# Shaping a minibinder against a DUF1150 family protein

A methionine projects from a helix of the target, a DUF1150 family protein from Alphaproteobacteria. Beside that helix lie an open strand edge and a proline-rich loop, and an 89-residue minibinder is modelled across all three.

Target sequence: MNNAENLTKTHLALPLAYVRRVHSRDLPPQIEVPEGVTDLYAIHGEDGEPLALVGDRKMAFAVARQNDYTPVSVH

Starting binder sequence: SNEIEELLNLISFFKIWFDAAKGTLTVQIGKEKVTVSADKGDDPESEEAALKMVRKLKEKIRERLKDPEFREKAKKAHKEFIELMKKLQ

Structure prediction before any mutation:
């Protein structure tokens, strides 16, 4: 049997996406934020690359998961 | 095509706004917006409904990317988004 292939499949993990809360006042002014949104959730990859800006925490996690990332909150 | 899927992976993340009262999820790609609604009967506050809404949004964006003009707008919007987000770091 292909033990090495089986171990490889069980060790495959989705990359991490870091979800950080950002206040709207800290965003560059060119980023238009819908009225009533004060907390946003910035998503970055493991190398710090910006991935997304989402106006709801639950949706930020859903966005990351549907794009094959494992979301992790950072404070 | 491979180009559409590559671009979809880049722009599925953009600026995303959820409106719980309307049960809608919107992505803003430059001046363009793509919106999906929660299925009737779903609790828009549930994790399962959230995942479903994001999947619907991604599929709708994929269909829009079949338009070459939209693809070019999306590429430009992505570059501008990345540059703005770097200022946040």

Every structure here is computed, and so is every verdict on whether a swap helps, harms or preserves binding; nothing is measured. Swaps are always in the binder, and each trial is made on the running best and compared with it.

## 1. What does S12N do to the interface?

The binder's loop residue S12 only grazes target V63 and N67. Predicted binding is essentially unchanged, so the starting design stays. Asparagine reaches the same residues just as faintly, apparently finding no useful partner for its amide.

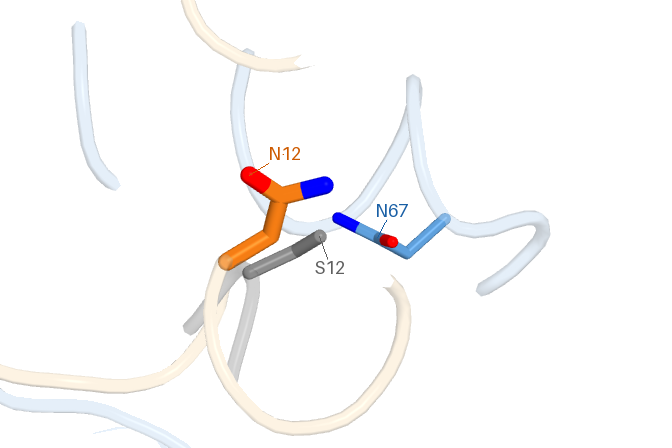
S12N beside target N67, with the old side chain gray, the new one orange and target residues blue, as in all the close-ups. Each close-up shows one of several predicted models, with close polar atoms joined by dashes; the description keeps to bonds found in a majority of the models.

## 2. How do K15L and A50M fare together?

Binder K15, in a loop, lies against target L53, while A50, in the second helix, touches target K58 and M59. The modelled interface improves, and both swaps enter the running best.

The new residues keep the same partners, although binder E45 loses its salt bridge to target K58. Leucine plausibly suits a nonpolar neighbour better than lysine, and methionine offers more packing surface than alanine. The credit cannot be divided.

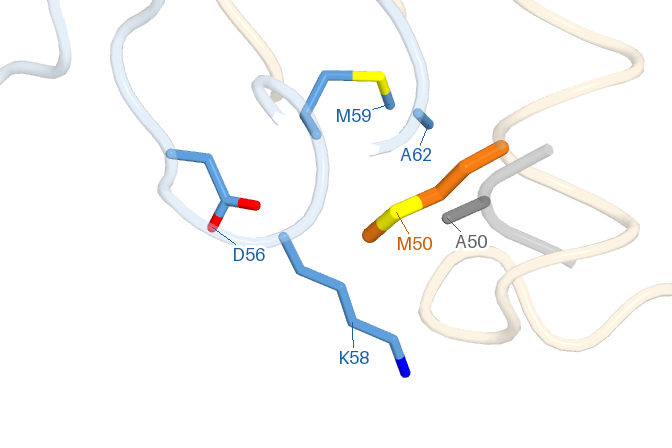
A50M among target D56, K58, M59 and A62.

## 3. What comes of M50F with V54N?

In the binder's second helix, M50 rests on target K58 and M59, and V54 on target A62, V63 and Q66. The pair ranks far worse.

The phenylalanine leaves target K58 for A62 and V63 while keeping M59, and the asparagine retains only target Q66. A rigid ring may crowd the patch, or a polar amide may suit it poorly.

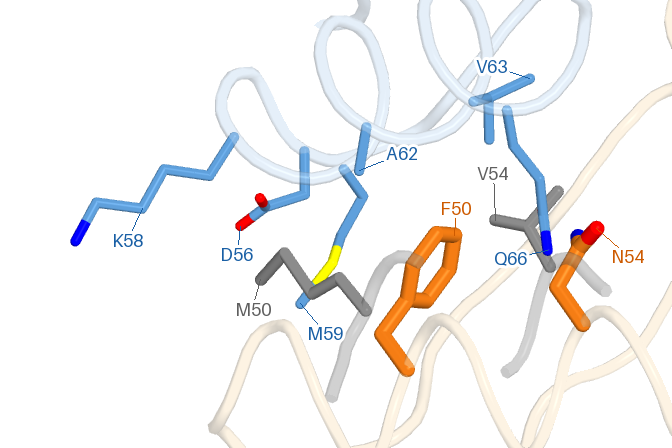
M50F and V54N facing target K58, M59, A62, V63 and Q66.

## 4. What happens with M50Q alone?

Binder M50 lies along target K58 and M59. Replacing it with glutamine is predicted to weaken binding. The new side chain has similar reach and touches the same residues, which suggests that methionine's nonpolar character matters as well as its length.

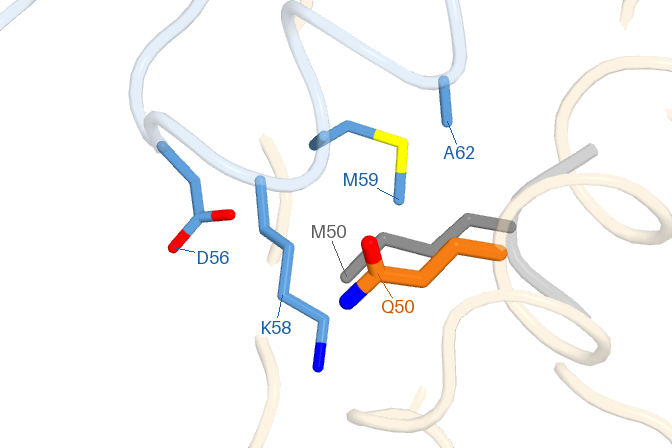
M50Q near target D56, K58, M59 and A62.

## 5. How does the site respond to L25Y?

L25, on the binder's second strand, touches target M59. This variant comes out behind in the prediction.

Tyrosine still meets M59, but binder W17 loses target L40 and G55, and binder F18 loses target D56. The bulkier ring probably disturbs the neighbouring strand.

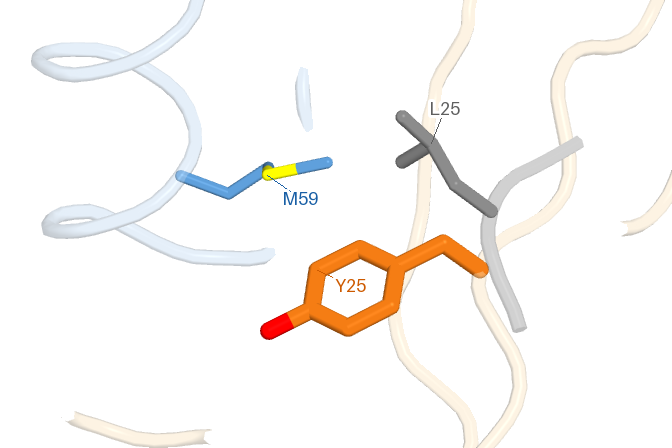
L25Y against target M59.

## 6. Where do V54A and K58E leave the design?

Binder V54 covers target A62, V63 and Q66, whereas binder K58, on the same helix, now only brushes target N67. The modelled interface deteriorates.

Alanine keeps only target Q66, to which the glutamate forms a hydrogen bond. As in trial 3, replacing valine gives up its contact with A62 and V63, a likely cost, though neither trial isolates it.

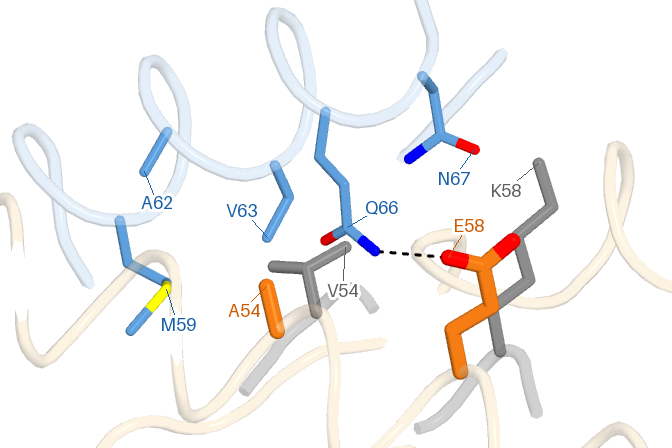
V54A and K58E opposite target A62, V63, Q66 and N67.

## 7. What is the effect of L25N plus L88A?

Binder L25 contacts target M59, and L88, near the binder's C-terminus, contacts target L27. The design ranks about the same and is not carried forward.

Asparagine still touches M59, alanine settles against target P28, and binder K86 gains a salt bridge to target E49. Neither leucine seems essential, though the new contacts could mask a loss.

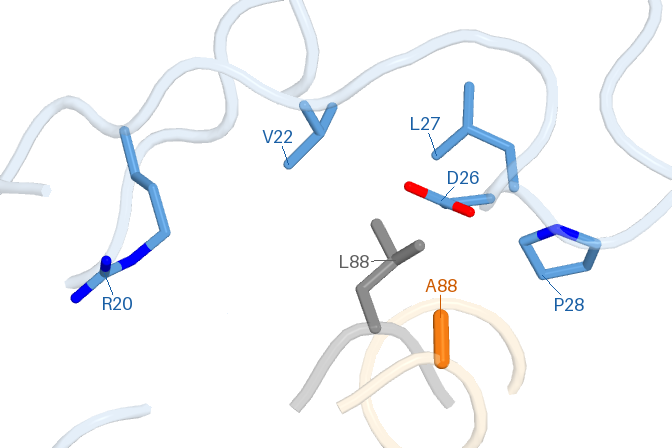
L88A near target D26, L27 and P28.

## 8. What follows from L25M and F81K?

Binder L25 sits against target M59, while F81, in the third helix, lies on target P50, L51 and A52. Predicted binding is greatly reduced.

Methionine preserves the M59 contact, but lysine finds no lasting partner. Trading an aromatic ring for a charge over this nonpolar stretch is the likelier cause, although the swaps are not separated.

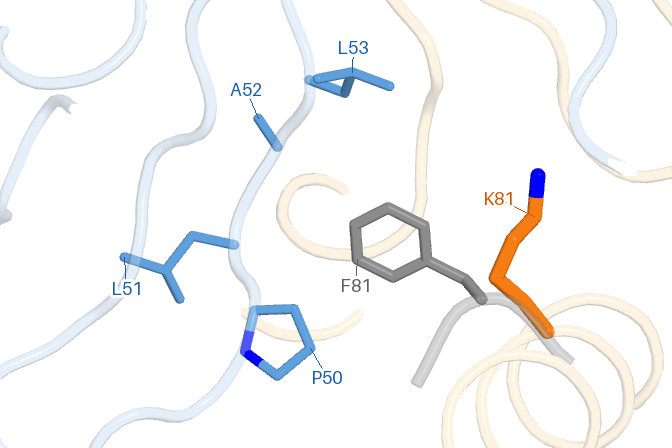
F81K by target P50, L51, A52 and L53.

## 9. How does F18L combine with M50I?

F18, on the binder's first strand, touches target D56 and M59, and binder M50 touches target K58 and M59. The combination falls far behind in the prediction.

Each replacement holds on to M59 alone. Both are still hydrophobic, so shape and reach seem to count here: the branched side chains no longer extend to the target's D56 and K58.

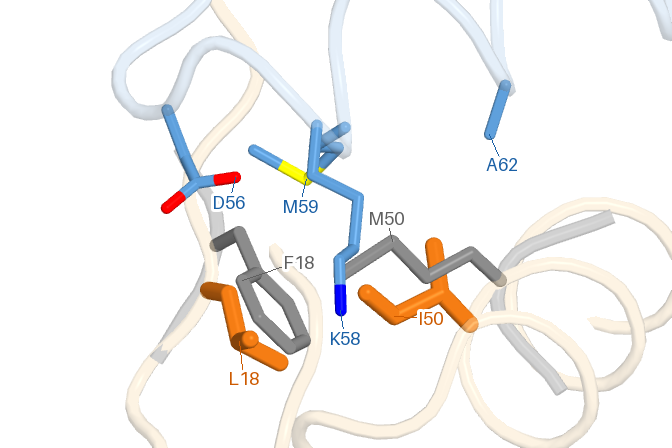
M50I and F18L around target D56, K58, M59 and A62.

## 10. What does L51D change?

L51, in the binder's second helix, leans on target A62 and Q66. The swap is predicted to strengthen binding and joins the running best.

Aspartate forms a salt bridge with target R65 and a hydrogen bond with target Q66, against which it also rests. This side of the target helix is polar, and a carboxylate probably complements it better than leucine does.

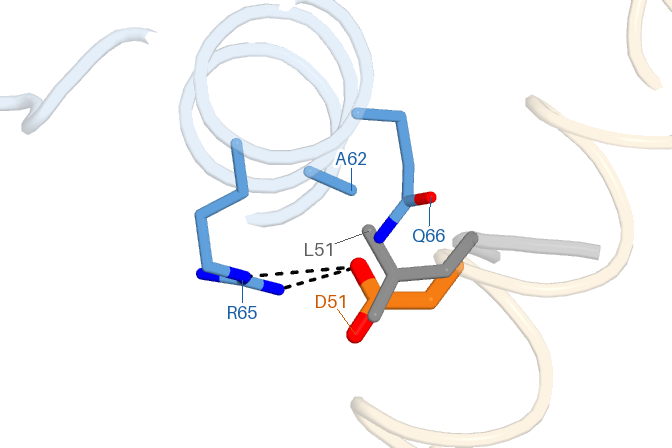
L51D beside target A62, R65 and Q66.

## 11. What does L25N do on its own?

Binder L25 still lies against target M59. With asparagine there, predicted binding holds about level, and the running best keeps its leucine.

The M59 contact persists, though binder D51 loses its hydrogen bond to target Q66. Together with trial 5, this suggests that position 25 tolerates a small polar group more readily than a large ring.

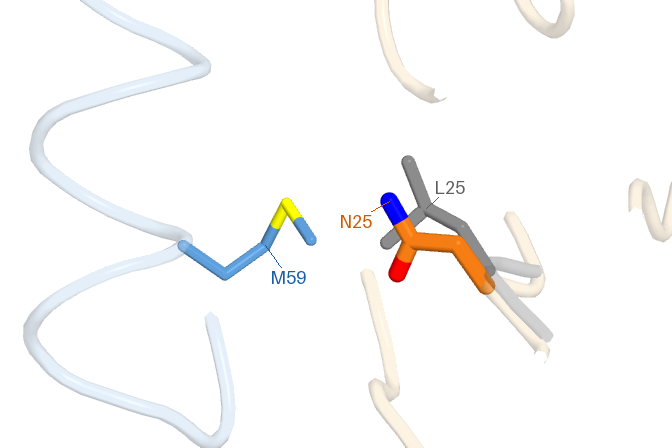
L25N next to target M59.

## 12. How do F14L and E47N play out?

The binder's loop residue F14 forms a backbone hydrogen bond with target L53, and E47, in the second helix, makes a salt bridge with target R65. The ranking hardly moves, so neither swap is kept.

Leucine preserves the backbone bond, which needs no particular side chain. Asparagine merely skims target K58 and R65; binder D51, which also pairs with R65, may make the lost bridge dispensable.

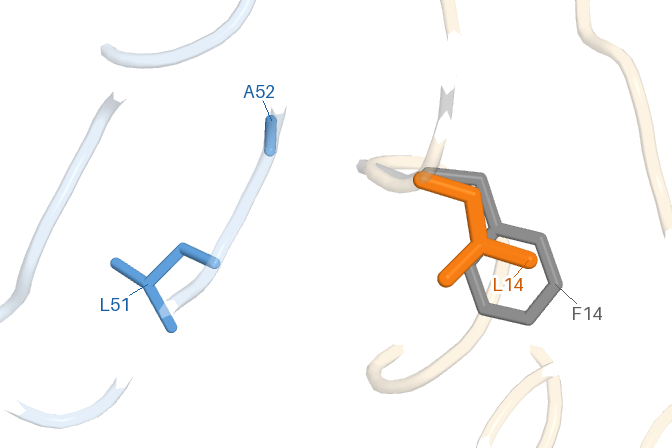
F14L near target L51 and A52.

## 13. What results from F13Y and F14N?

In the binder's loop, F13 nestles among target L51, A52, V63, N67 and Y69, while F14 bonds to target L53 through its backbone. The pair comes out ahead in the prediction and becomes the running best.

Surprisingly, tyrosine has no stable target contact, and asparagine only grazes target I31 and L53. Instead, binder S12 hydrogen-bonds to the backbone of target L51, and binder L15 gains target L40 and V54. The loop seems to reseat itself, so the benefit may be indirect and cannot be assigned to either swap.

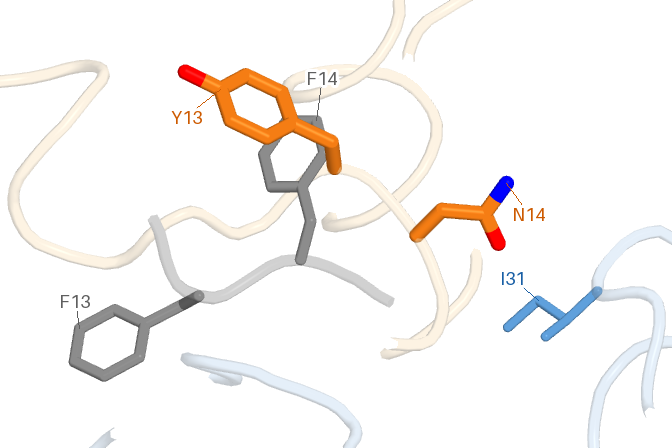
F13Y and F14N near target I31, with the old binder laid onto the new pose.

## 14. What do E47I and L84F bring about?

Binder E47 pairs with target R65, and L84, in the third helix, rests on target P28 and Q30. The modelled interface deteriorates sharply.

The binder shifts position, with isoleucine scarcely reaching R65 and phenylalanine touching target L27, P28, I31 and L53. The contacts that binder S12 and L15 gained in trial 13 disappear. Since replacing E47 was tolerated in trial 12, the larger ring is the stronger suspect, though unproven.

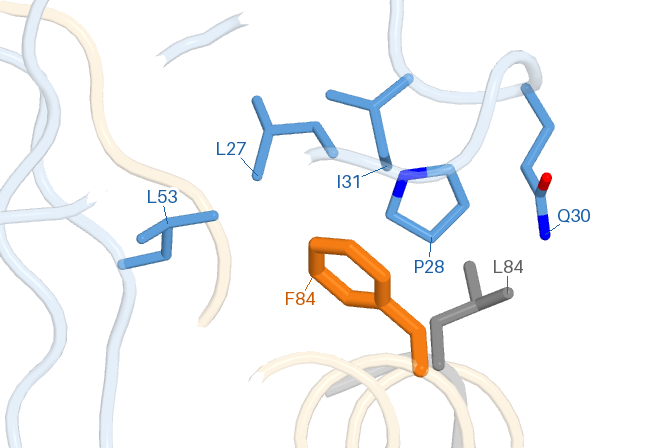
L84F among target L27, P28, Q30, I31 and L53.

## 15. How does L25Y fare alongside M85F?

Binder L25 meets target M59, and M85, in the third helix, spans target P50 and L53. This design ranks much worse.

Tyrosine stays on M59, while phenylalanine keeps P50 but leaves L53 for target A42 and H44. Binder S12 and L15 again lose their recent gains. L25Y was already unfavorable alone, so the share due to M85F is uncertain.

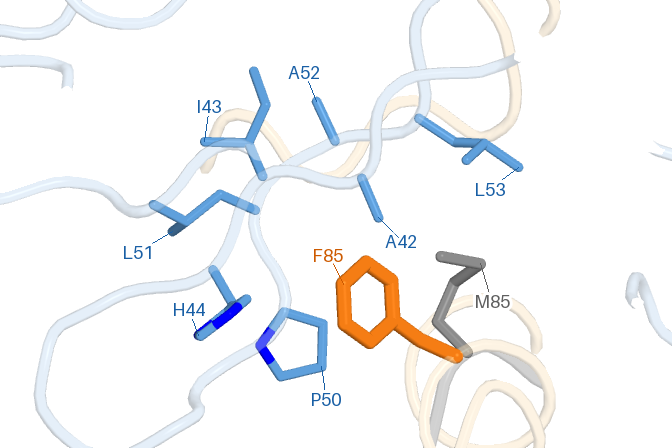
M85F near target A42, H44, P50 and L53.

## 16. What is the outcome of S12F with W17V?

Binder S12 hydrogen-bonds to the backbone of target L51, and W17, on the first strand, covers target P34, V37 and G55. Predicted binding is reduced.

Phenylalanine touches target V63 and N67 but gives up the hydrogen bond, and valine reaches only target P34. The added packing apparently fails to repay the lost bond and the tryptophan's broad coverage.

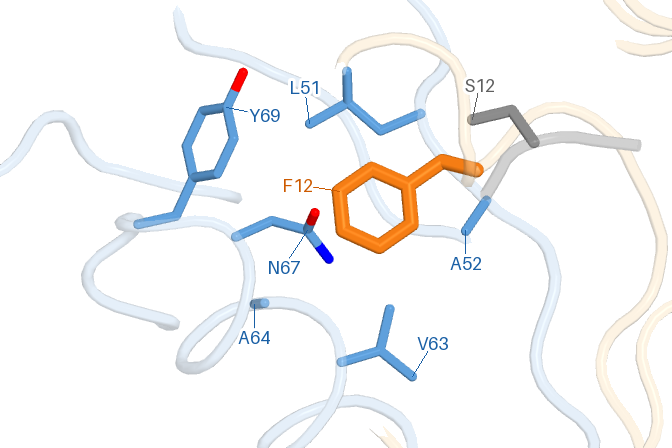
S12F near target L51, V63, N67 and Y69.

## 17. What happens when L15W joins M50W?

Binder L15 sits on target L40, L53 and V54, and binder M50 on target K58 and M59. The swaps are predicted to weaken binding greatly.

W15 spreads to target I31, P34 and G55, while W50 trades target K58 for A62, V63 and Q66. The binder shifts, however, and its I16 and F18 lose target V63 and D56, respectively. The large rings probably win their contacts by displacing a better arrangement.

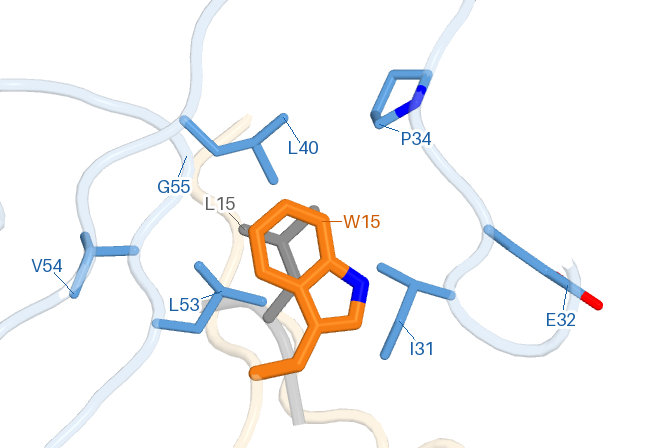
L15W among target I31, P34, L40, L53, V54 and G55.

## Which design ranks highest overall?

The design from trial 13 does, carrying F13Y, F14N, K15L, A50M and L51D. It ranks far better than the start, and its interface is predicted with confidence.

Final binder sequence: SNEIEELLNLISYNLIWFDAAKGTLTVQIGKEKVTVSADKGDDPESEEAMDKMVRKLKEKIRERLKDPEFREKAKKAHKEFIELMKKLQ

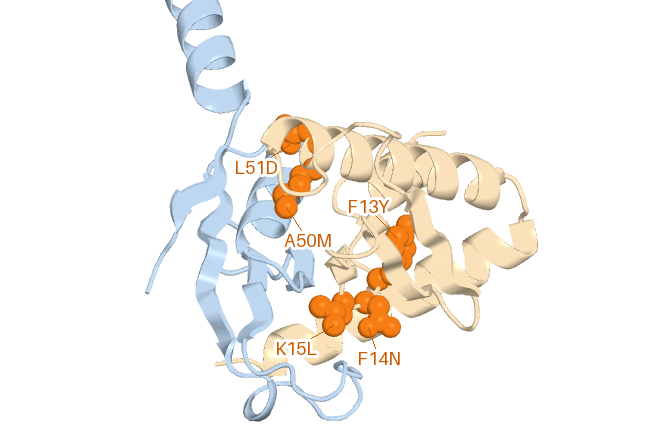
The final complex, with the target pale blue, the binder pale orange and side chains that differ from the start as orange spheres.

## What does this target want from a binder?

The predictions favor a binder strand paired with the target's strand edge, with I16 making backbone hydrogen bonds to target L53 and G55. Around it, they favor leucine at binder position 15 and the aromatic W17 and F18. The preceding loop needs room to settle: in the final model, binder L10 lies on target L51 and Y69, I11 on target V63, and S12 bonds to the target backbone.

Against the target helix, the models prefer a long, flexible, nonpolar residue at binder position 50 for target K58 and M59, valine at 54 for target A62 and V63, and aspartate at 51 for target R65 and Q66. In the binder's third helix, they favor keeping hydrophobic F81, L84 and M85 against the target's strand and proline-rich loop.

Binder positions 14, 47 and 88 appear more forgiving, as does 25 short of a large ring. The predictions discourage glutamine at 50 and tyrosine at 25. Less certainly, because these come from paired swaps, they also discourage a charge at 81, smaller residues at 17, 18 or 54, and new aromatic bulk at 15, 50 or 84.